Side-chain swaps in a nanobody against a pathogenicity island protein

The target was a pathogenicity island protein: MNKEEIKKIVVDYINKNESASYAELQWLFEKKGYDYKGKLLSCSDVCEHVVFWSGWNAEAFDLMTELLHEGVAYREPAHPLRYLMDGAALTLPKVQRAVQYKTDHWAPVVFVKGLDPELMTSQVKIKAEGTE

The starting binder was a 122-residue nanobody: QVQLQESGGGLVQAGGSLRLSCAASGRIYGPLNMGWFRQAPGKEREFVAAVISSGSNTYNADSVKGRFTISRDNAKNTVSLQMNSLKPEDTAVYYCAADQGLIIRFGEFKYWGQGTQVTVSS

This is the structural model for those sequences.
Amino acid sequence: MNKEEIKKIVVDYINKNESASYAELQWLFEKKGYDYKGKLLSCSDVCEHVVFWSGWNAEAFDLMTELLHEGVAYREPAHPLRYLMDGAALTLPKVQRAVQYKTDHWAPVVFVKGLDPELMTSQVKIKAEGTE
Amino acid sequence: QVQLQESGGGLVQAGGSLRLSCAASGRIYGPLNMGWFRQAPGKEREFVAAVISSGSNTYNADSVKGRFTISRDNAKNTVSLQMNSLKPEDTAVYYCAADQGLIIRFGEFKYWGQGTQVTVSS
Repeated sequence: MNKEEIKKIVVDYINKNESASYAELQWLFEKKGYDYKGKLLSCSDVCEHVVFWSGWNAEAFDLMTELLHEGVAYREPAHPLRYLMDGAALTLPKVQRAVQYKTDHWAPVVFVKGLDPELMTSQVKIKAEGTE
Repeated sequence: QVQLQESGGGLVQAGGSLRLSCAASGRIYGPLNMGWFRQAPGKEREFVAAVISSGSNTYNADSVKGRFTISRDNAKNTVSLQMNSLKPEDTAVYYCAADQGLIIRFGEFKYWGQGTQVTVSS
């Protein structure tokens, strides 16, 4: 399965379900046989230690960045229990305050369908796993 | 690899309490994520609780929220499950499980204990 095929499936999934977590999308990739596995982290462009997800390759993370840029979805903070229900979570300490962290911390998020009414210029960064 | 040994199971009256413990041993490279699962006769194994390697993140299934408390002793690679206000529906084999890495999958832990029976009588 190529990027354009899985991208359409992800867009349809988010539109139907109103939102999707990274854990949920990971299970969707596996169900569809998309090769997402890698050793990168997705993190905030304002703080590289605020990590959204891990374990994907560049193509998979870039797919989600494209959806953000195209206005298909935007990120919102999510409760960690969403990830328990979706079956997976990061093992990093959770972000609790808006500070510049010196070590990797997990900020649970979901992709919500539609345009971000408070649209910002912030971008997702990708870095190698295992810095923590 | 990693070996897990449960203890503390047994027979208890409804409304009572029980404390399970699980010790990890073997070749442990870095912090473990540890948790508890249970399987009642004729049912699928279900998640009960987990504590993530950082120690600050704990997760509980809704069915046990407020009654069960998971805790860990990082110095000894030991996880415990304090079970209060036990009900006959809590009767099951309880399995300790562990995993390593930045992602934990609550249904797919890599290492499993042998299980310990908990029976809650009416």

The site centered on target residues G87 to K94, where exposed backbone offered hydrogen bonds, with the hydrophobic L84 and W53 nearby. The nanobody's CDR3 loop ran along this stretch, helped by CDR2. Numbering is sequential along each chain and follows no antibody scheme. All structures and outcomes here were computed, not measured in an assay.

Round 1 made the swap I52T in CDR2, and the binder was predicted to be tighter than the starting design. Both side chains rested against target T91, so the contacts did not explain the gain, though a smaller, polar residue may suit that neighbor. This design became the current lead.

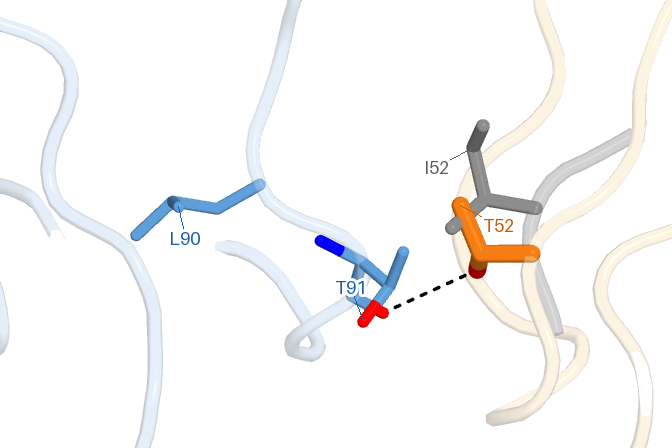
I52T beside target L90 and T91, with the old side chain in gray, the new one in orange and target residues in blue. Only one of the repeated predictions is pictured each time, with dashes for its possible hydrogen bonds; only those that persist from model to model count as bonds in the text.

In round 2, F106N in CDR3 appeared to impair predicted binding severely. The phenylalanine had lain against target L84, G87, A88 and A89, with its backbone hydrogen-bonded to G87. The variant had no reliable bound structure and was dropped. A small amide probably could not cover that largely nonpolar patch.

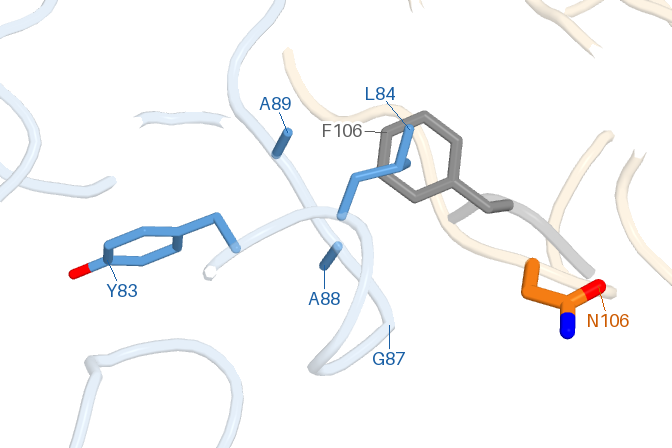
F106N with target L84, G87, A88 and A89.

Round 3 paired I103T with E108R, and modeling suggested a large loss of affinity. Binder I103 had leaned on target W53, while E108 only grazed target W27. The variant could not be placed with confidence and was set aside. Either the reduced hydrophobic surface or the reversed charge could have been responsible.

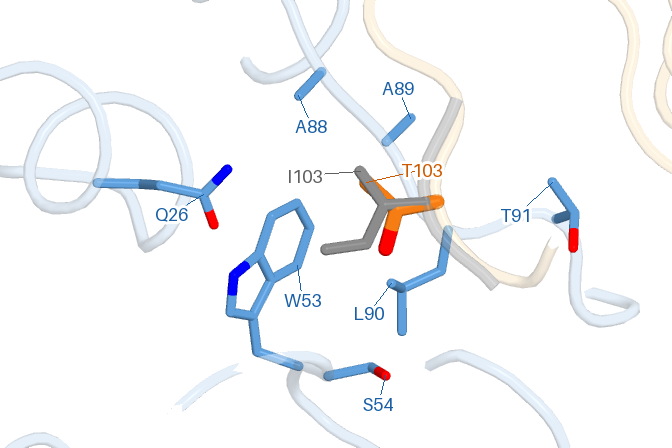
I103T with target W53, S54 and L90.

Round 4 combined S56G and I104M, giving a binder predicted to be tighter than the current lead. Position 56 gave up glancing contact with target P93 and K94. Methionine kept the backbone hydrogen bond to target A89 but lost isoleucine's packing against A89 and T91. Elsewhere, binder G55 gained a backbone bond to target T91, and binder I103 reached target L90. The loops may have settled more favorably, and both swaps were kept.

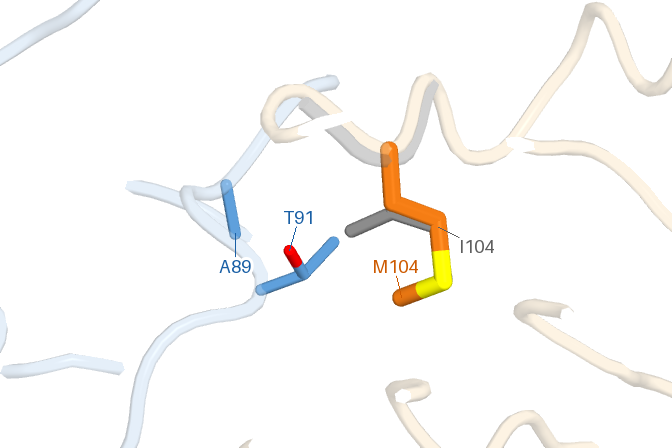
I104M with target A89 and T91.

In round 5, R105Y appeared to weaken predicted binding greatly. The arginine had made a salt bridge with target E30, a hydrogen bond to Y36 and contact with W27. No dependable pose emerged with tyrosine, which suggested that those interactions went uncompensated in this sequence. The lead kept its arginine.

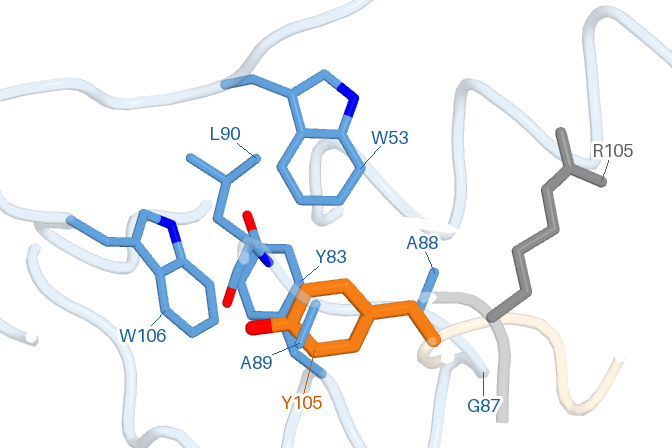
R105Y laid onto the earlier design's pose, with target W53, G87 and A88.

Round 6 introduced Y29S and G107N, and modeling suggested that the binder gained affinity. Position 29 in CDR1 made no lasting target contact before or after. The new N107 brushed target W27, while binder R105 stopped packing there. These small shifts left the gain unexplained, but both swaps joined the lead.

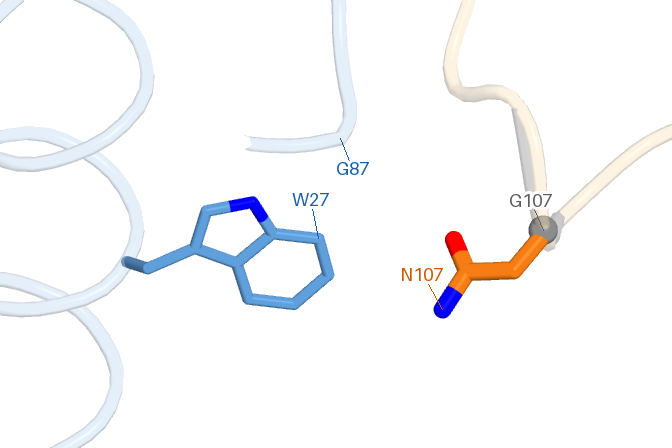
G107N with target W27 and G87.

Round 7 tried S53A with I103D, and the binder was predicted to be far looser than the current lead. Binder S53 had only skimmed target T91, whereas I103 had nestled against target W53, S54 and L90. The variant lacked a credible pose and was discarded. A charge in that mostly hydrophobic spot was a plausible cause, though neither swap was tested alone.

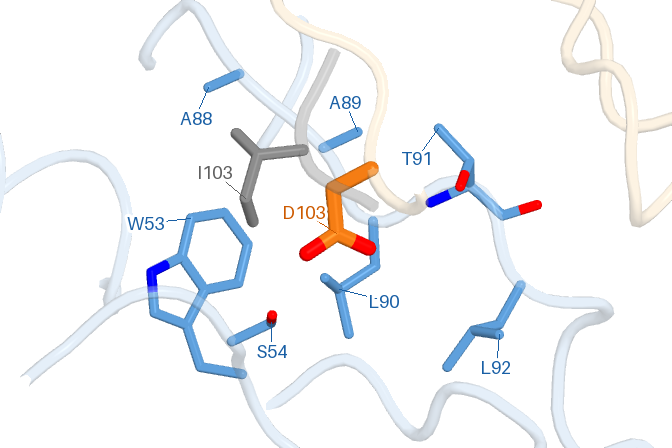
I103D laid onto the earlier design's pose, with target W53, S54 and L90.

In round 8, T52S and Y59T together appeared to impair predicted binding sharply. Binder T52 had packed against target T91 and by now also hydrogen-bonded to its backbone, while binder Y59 rested on target L84. Both swaps trimmed away packing surface, perhaps explaining why no convincing complex emerged. Neither was kept.

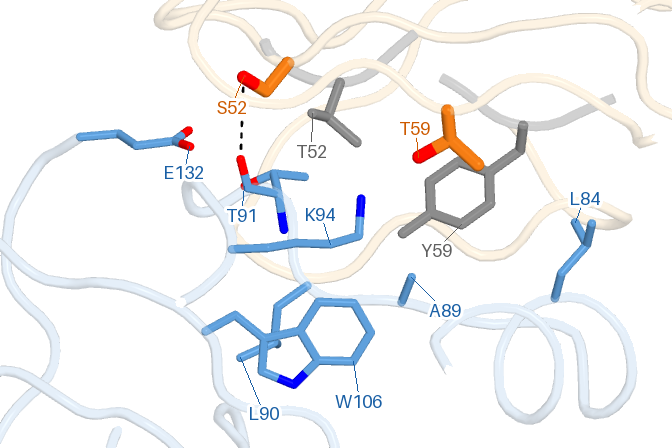
Y59T and T52S with target L84, A89 and T91.

Round 9 brought S53E and G55S, and modeling suggested a steep drop in affinity. Glutamate lost serine's faint touch on target T91. The new S55 hydrogen-bonded to the T91 backbone, replacing glycine's backbone-to-backbone bond, and met target P93. However, binder T52 lost its bond to T91, and binder Y59 and I103 came off target L84 and L90, respectively. The disturbance seemed to spread beyond the swapped positions, and the lead stood.

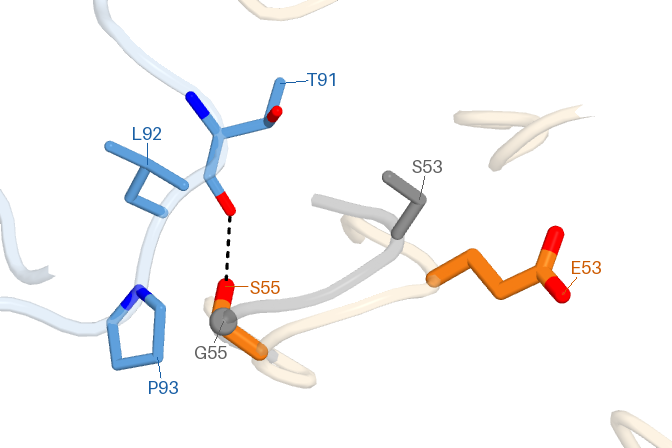
G55S and S53E with target T91, L92 and P93.

Round 10 tested L102Q, which left the binder much looser in prediction than the current lead. Leucine had fitted against target S54, L92 and E129 while its backbone bonded to T91. Glutamine yielded no trustworthy pose and was rejected. Since it could offer the same backbone bonds, leucine's hydrophobic side chain probably mattered.

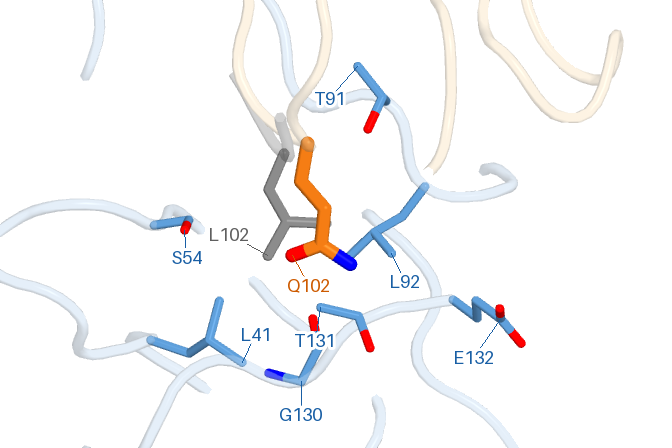
L102Q laid onto the earlier design's pose, with target S54, T91 and L92.

In round 11, S54G with G55Y appeared to damage predicted binding badly. Binder S54 and G55 had each hydrogen-bonded to the backbone of target T91. Removing a hydroxyl or crowding the turn with a ring could have upset that arrangement, but there was no reliable structure to tell which. Both swaps were dropped.

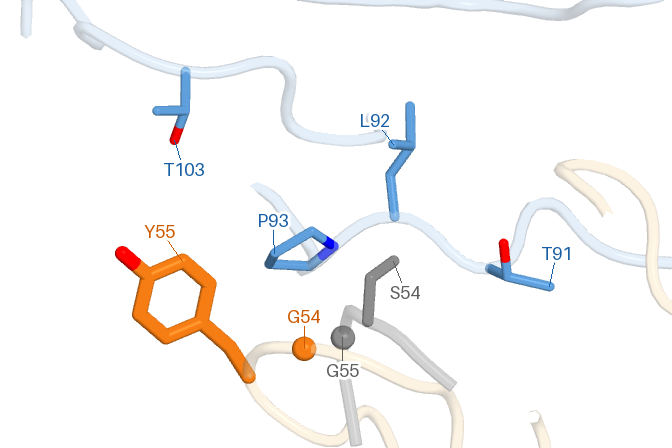
G55Y and S54G with target T91, L92 and P93.

Round 12 made the swap Y59F, and modeling suggested that the binder lost affinity. The ring still lay on target L84 and added A89, while binder N33 and N57 gained packing against target T91 and K94, respectively. The contacts did not account for the loss, although the missing hydroxyl may have mattered. Tyrosine stayed.

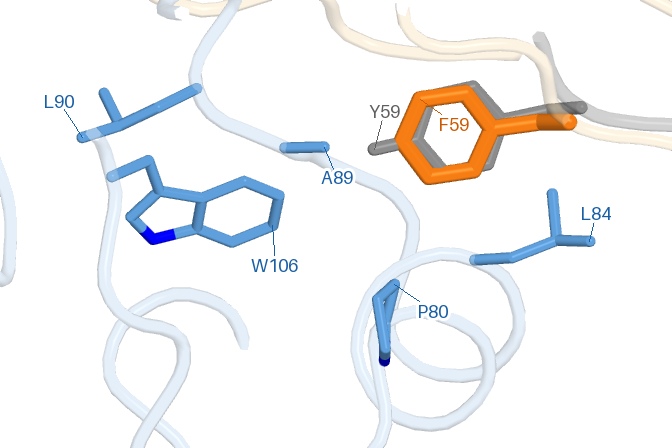
Y59F with target P80, L84 and A89.

Round 13 tried Y59M, and the binder was predicted to be far looser than the current lead. Tyrosine had covered target L84, but the methionine variant could not be positioned reliably. A flexible chain seemed a poorer substitute than another flat ring, and the lead was unchanged.

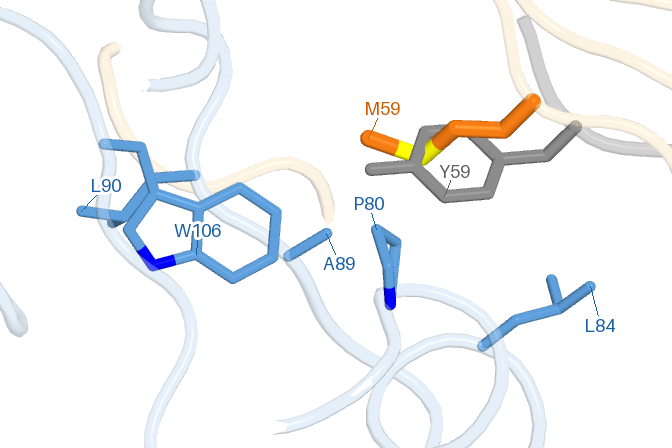
Y59M with target P80, L84 and A89.

In round 14, R105Y was tried again and appeared to improve predicted binding. Tyrosine traded arginine's links to target E30 and Y36 for a hydrogen bond to Q26 and packing against A88, while binder I103 lost contact with target L90. The only additions to the lead since round 5 were Y29S and G107N, so one or both presumably changed what position 105 could accept. This time the swap was carried forward.

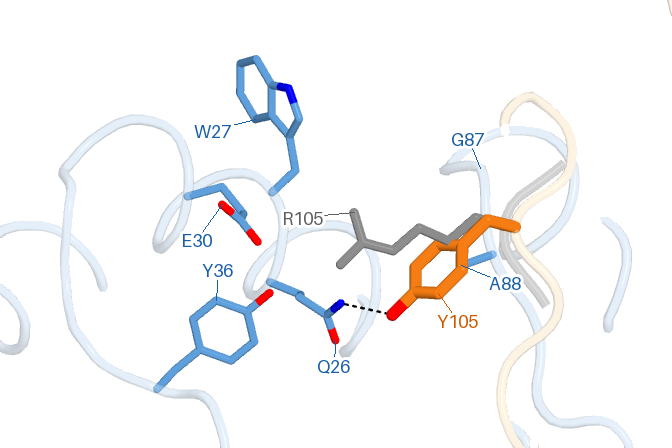
R105Y with target Q26, E30, Y36 and A88.

Round 15 combined L102H and F106L, and modeling suggested a large fall in affinity. Binder L102 had packed against target L92 and E129, and F106 against target L84 and G87 to A89, each also making backbone bonds. Added polarity at one position or the lost ring at the other might explain why no clear pose was found. Neither swap was retained.

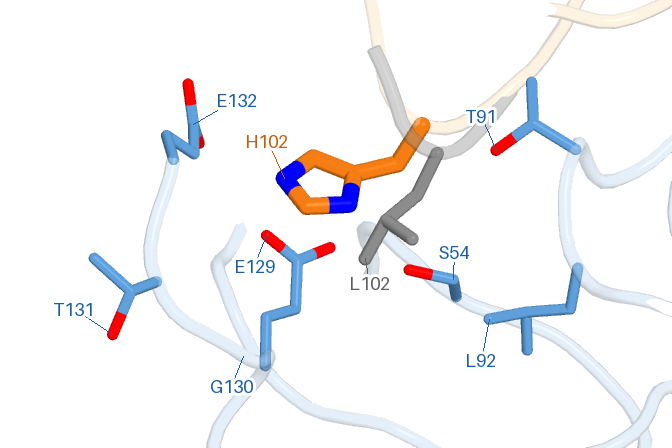
L102H with target T91, L92 and E129.

Round 16 tested G55L, giving a binder predicted to be looser than the current lead. Glycine's backbone bond to target T91 vanished, leucine found no stable contact, and binder T52 also lost its bond to T91. The turn probably relied on glycine's small size or flexibility, and glycine stayed.

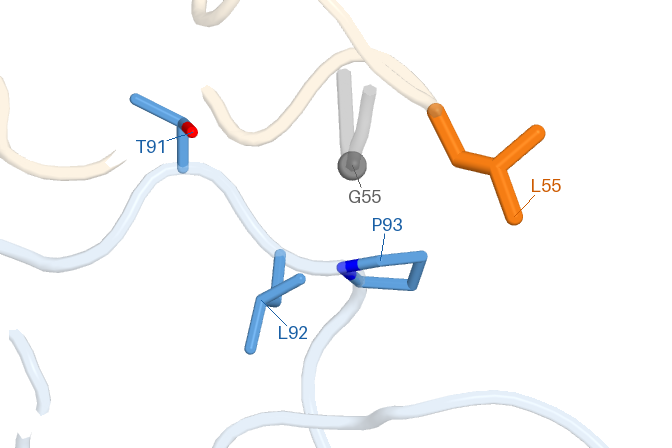
G55L with target T91, L92 and P93.

The best design overall came from round 14 and carried Y29S, I52T, S56G, I104M, R105Y and G107N. It was predicted to bind far better than the start, with a confidently modeled interface.

Its sequence was: QVQLQESGGGLVQAGGSLRLSCAASGRISGPLNMGWFRQAPGKEREFVAAVTSSGGNTYNADSVKGRFTISRDNAKNTVSLQMNSLKPEDTAVYYCAADQGLIMYFNEFKYWGQGTQVTVSS

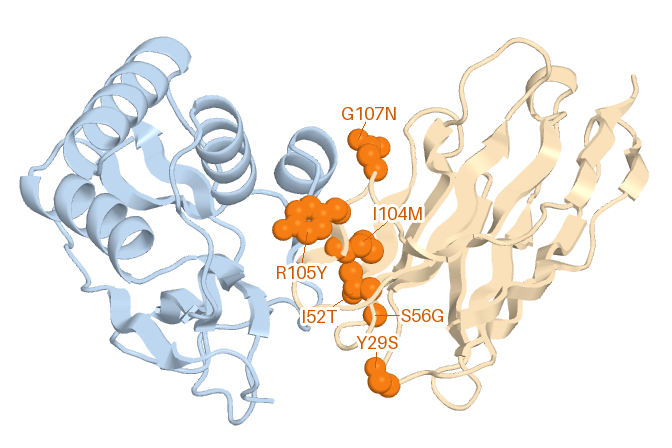
The final complex, with the target in pale blue, the binder in pale orange and side chains that differ from the start as orange spheres.

The predictions favored a CDR3 whose backbone paired with target G87, A89 and T91, supported by hydrophobic side chains: leucine at 102 against target L92, phenylalanine at 106 against target L84 and, judging from paired swaps only, isoleucine at 103 against target W53. Position 104 kept its backbone bond as either isoleucine or methionine. Tyrosine beat arginine at 105 only with S29 and N107 in the binder.

In CDR2, the predictions favored threonine at 52 and retained serine at 54 and glycine at 55, all bonded to the backbone of target T91, with tyrosine at 59 over target P80 and L84. They argued against bulk at 55, against removing the ring or hydroxyl at 59, and against polar or charged replacements at 102, 103 and 106.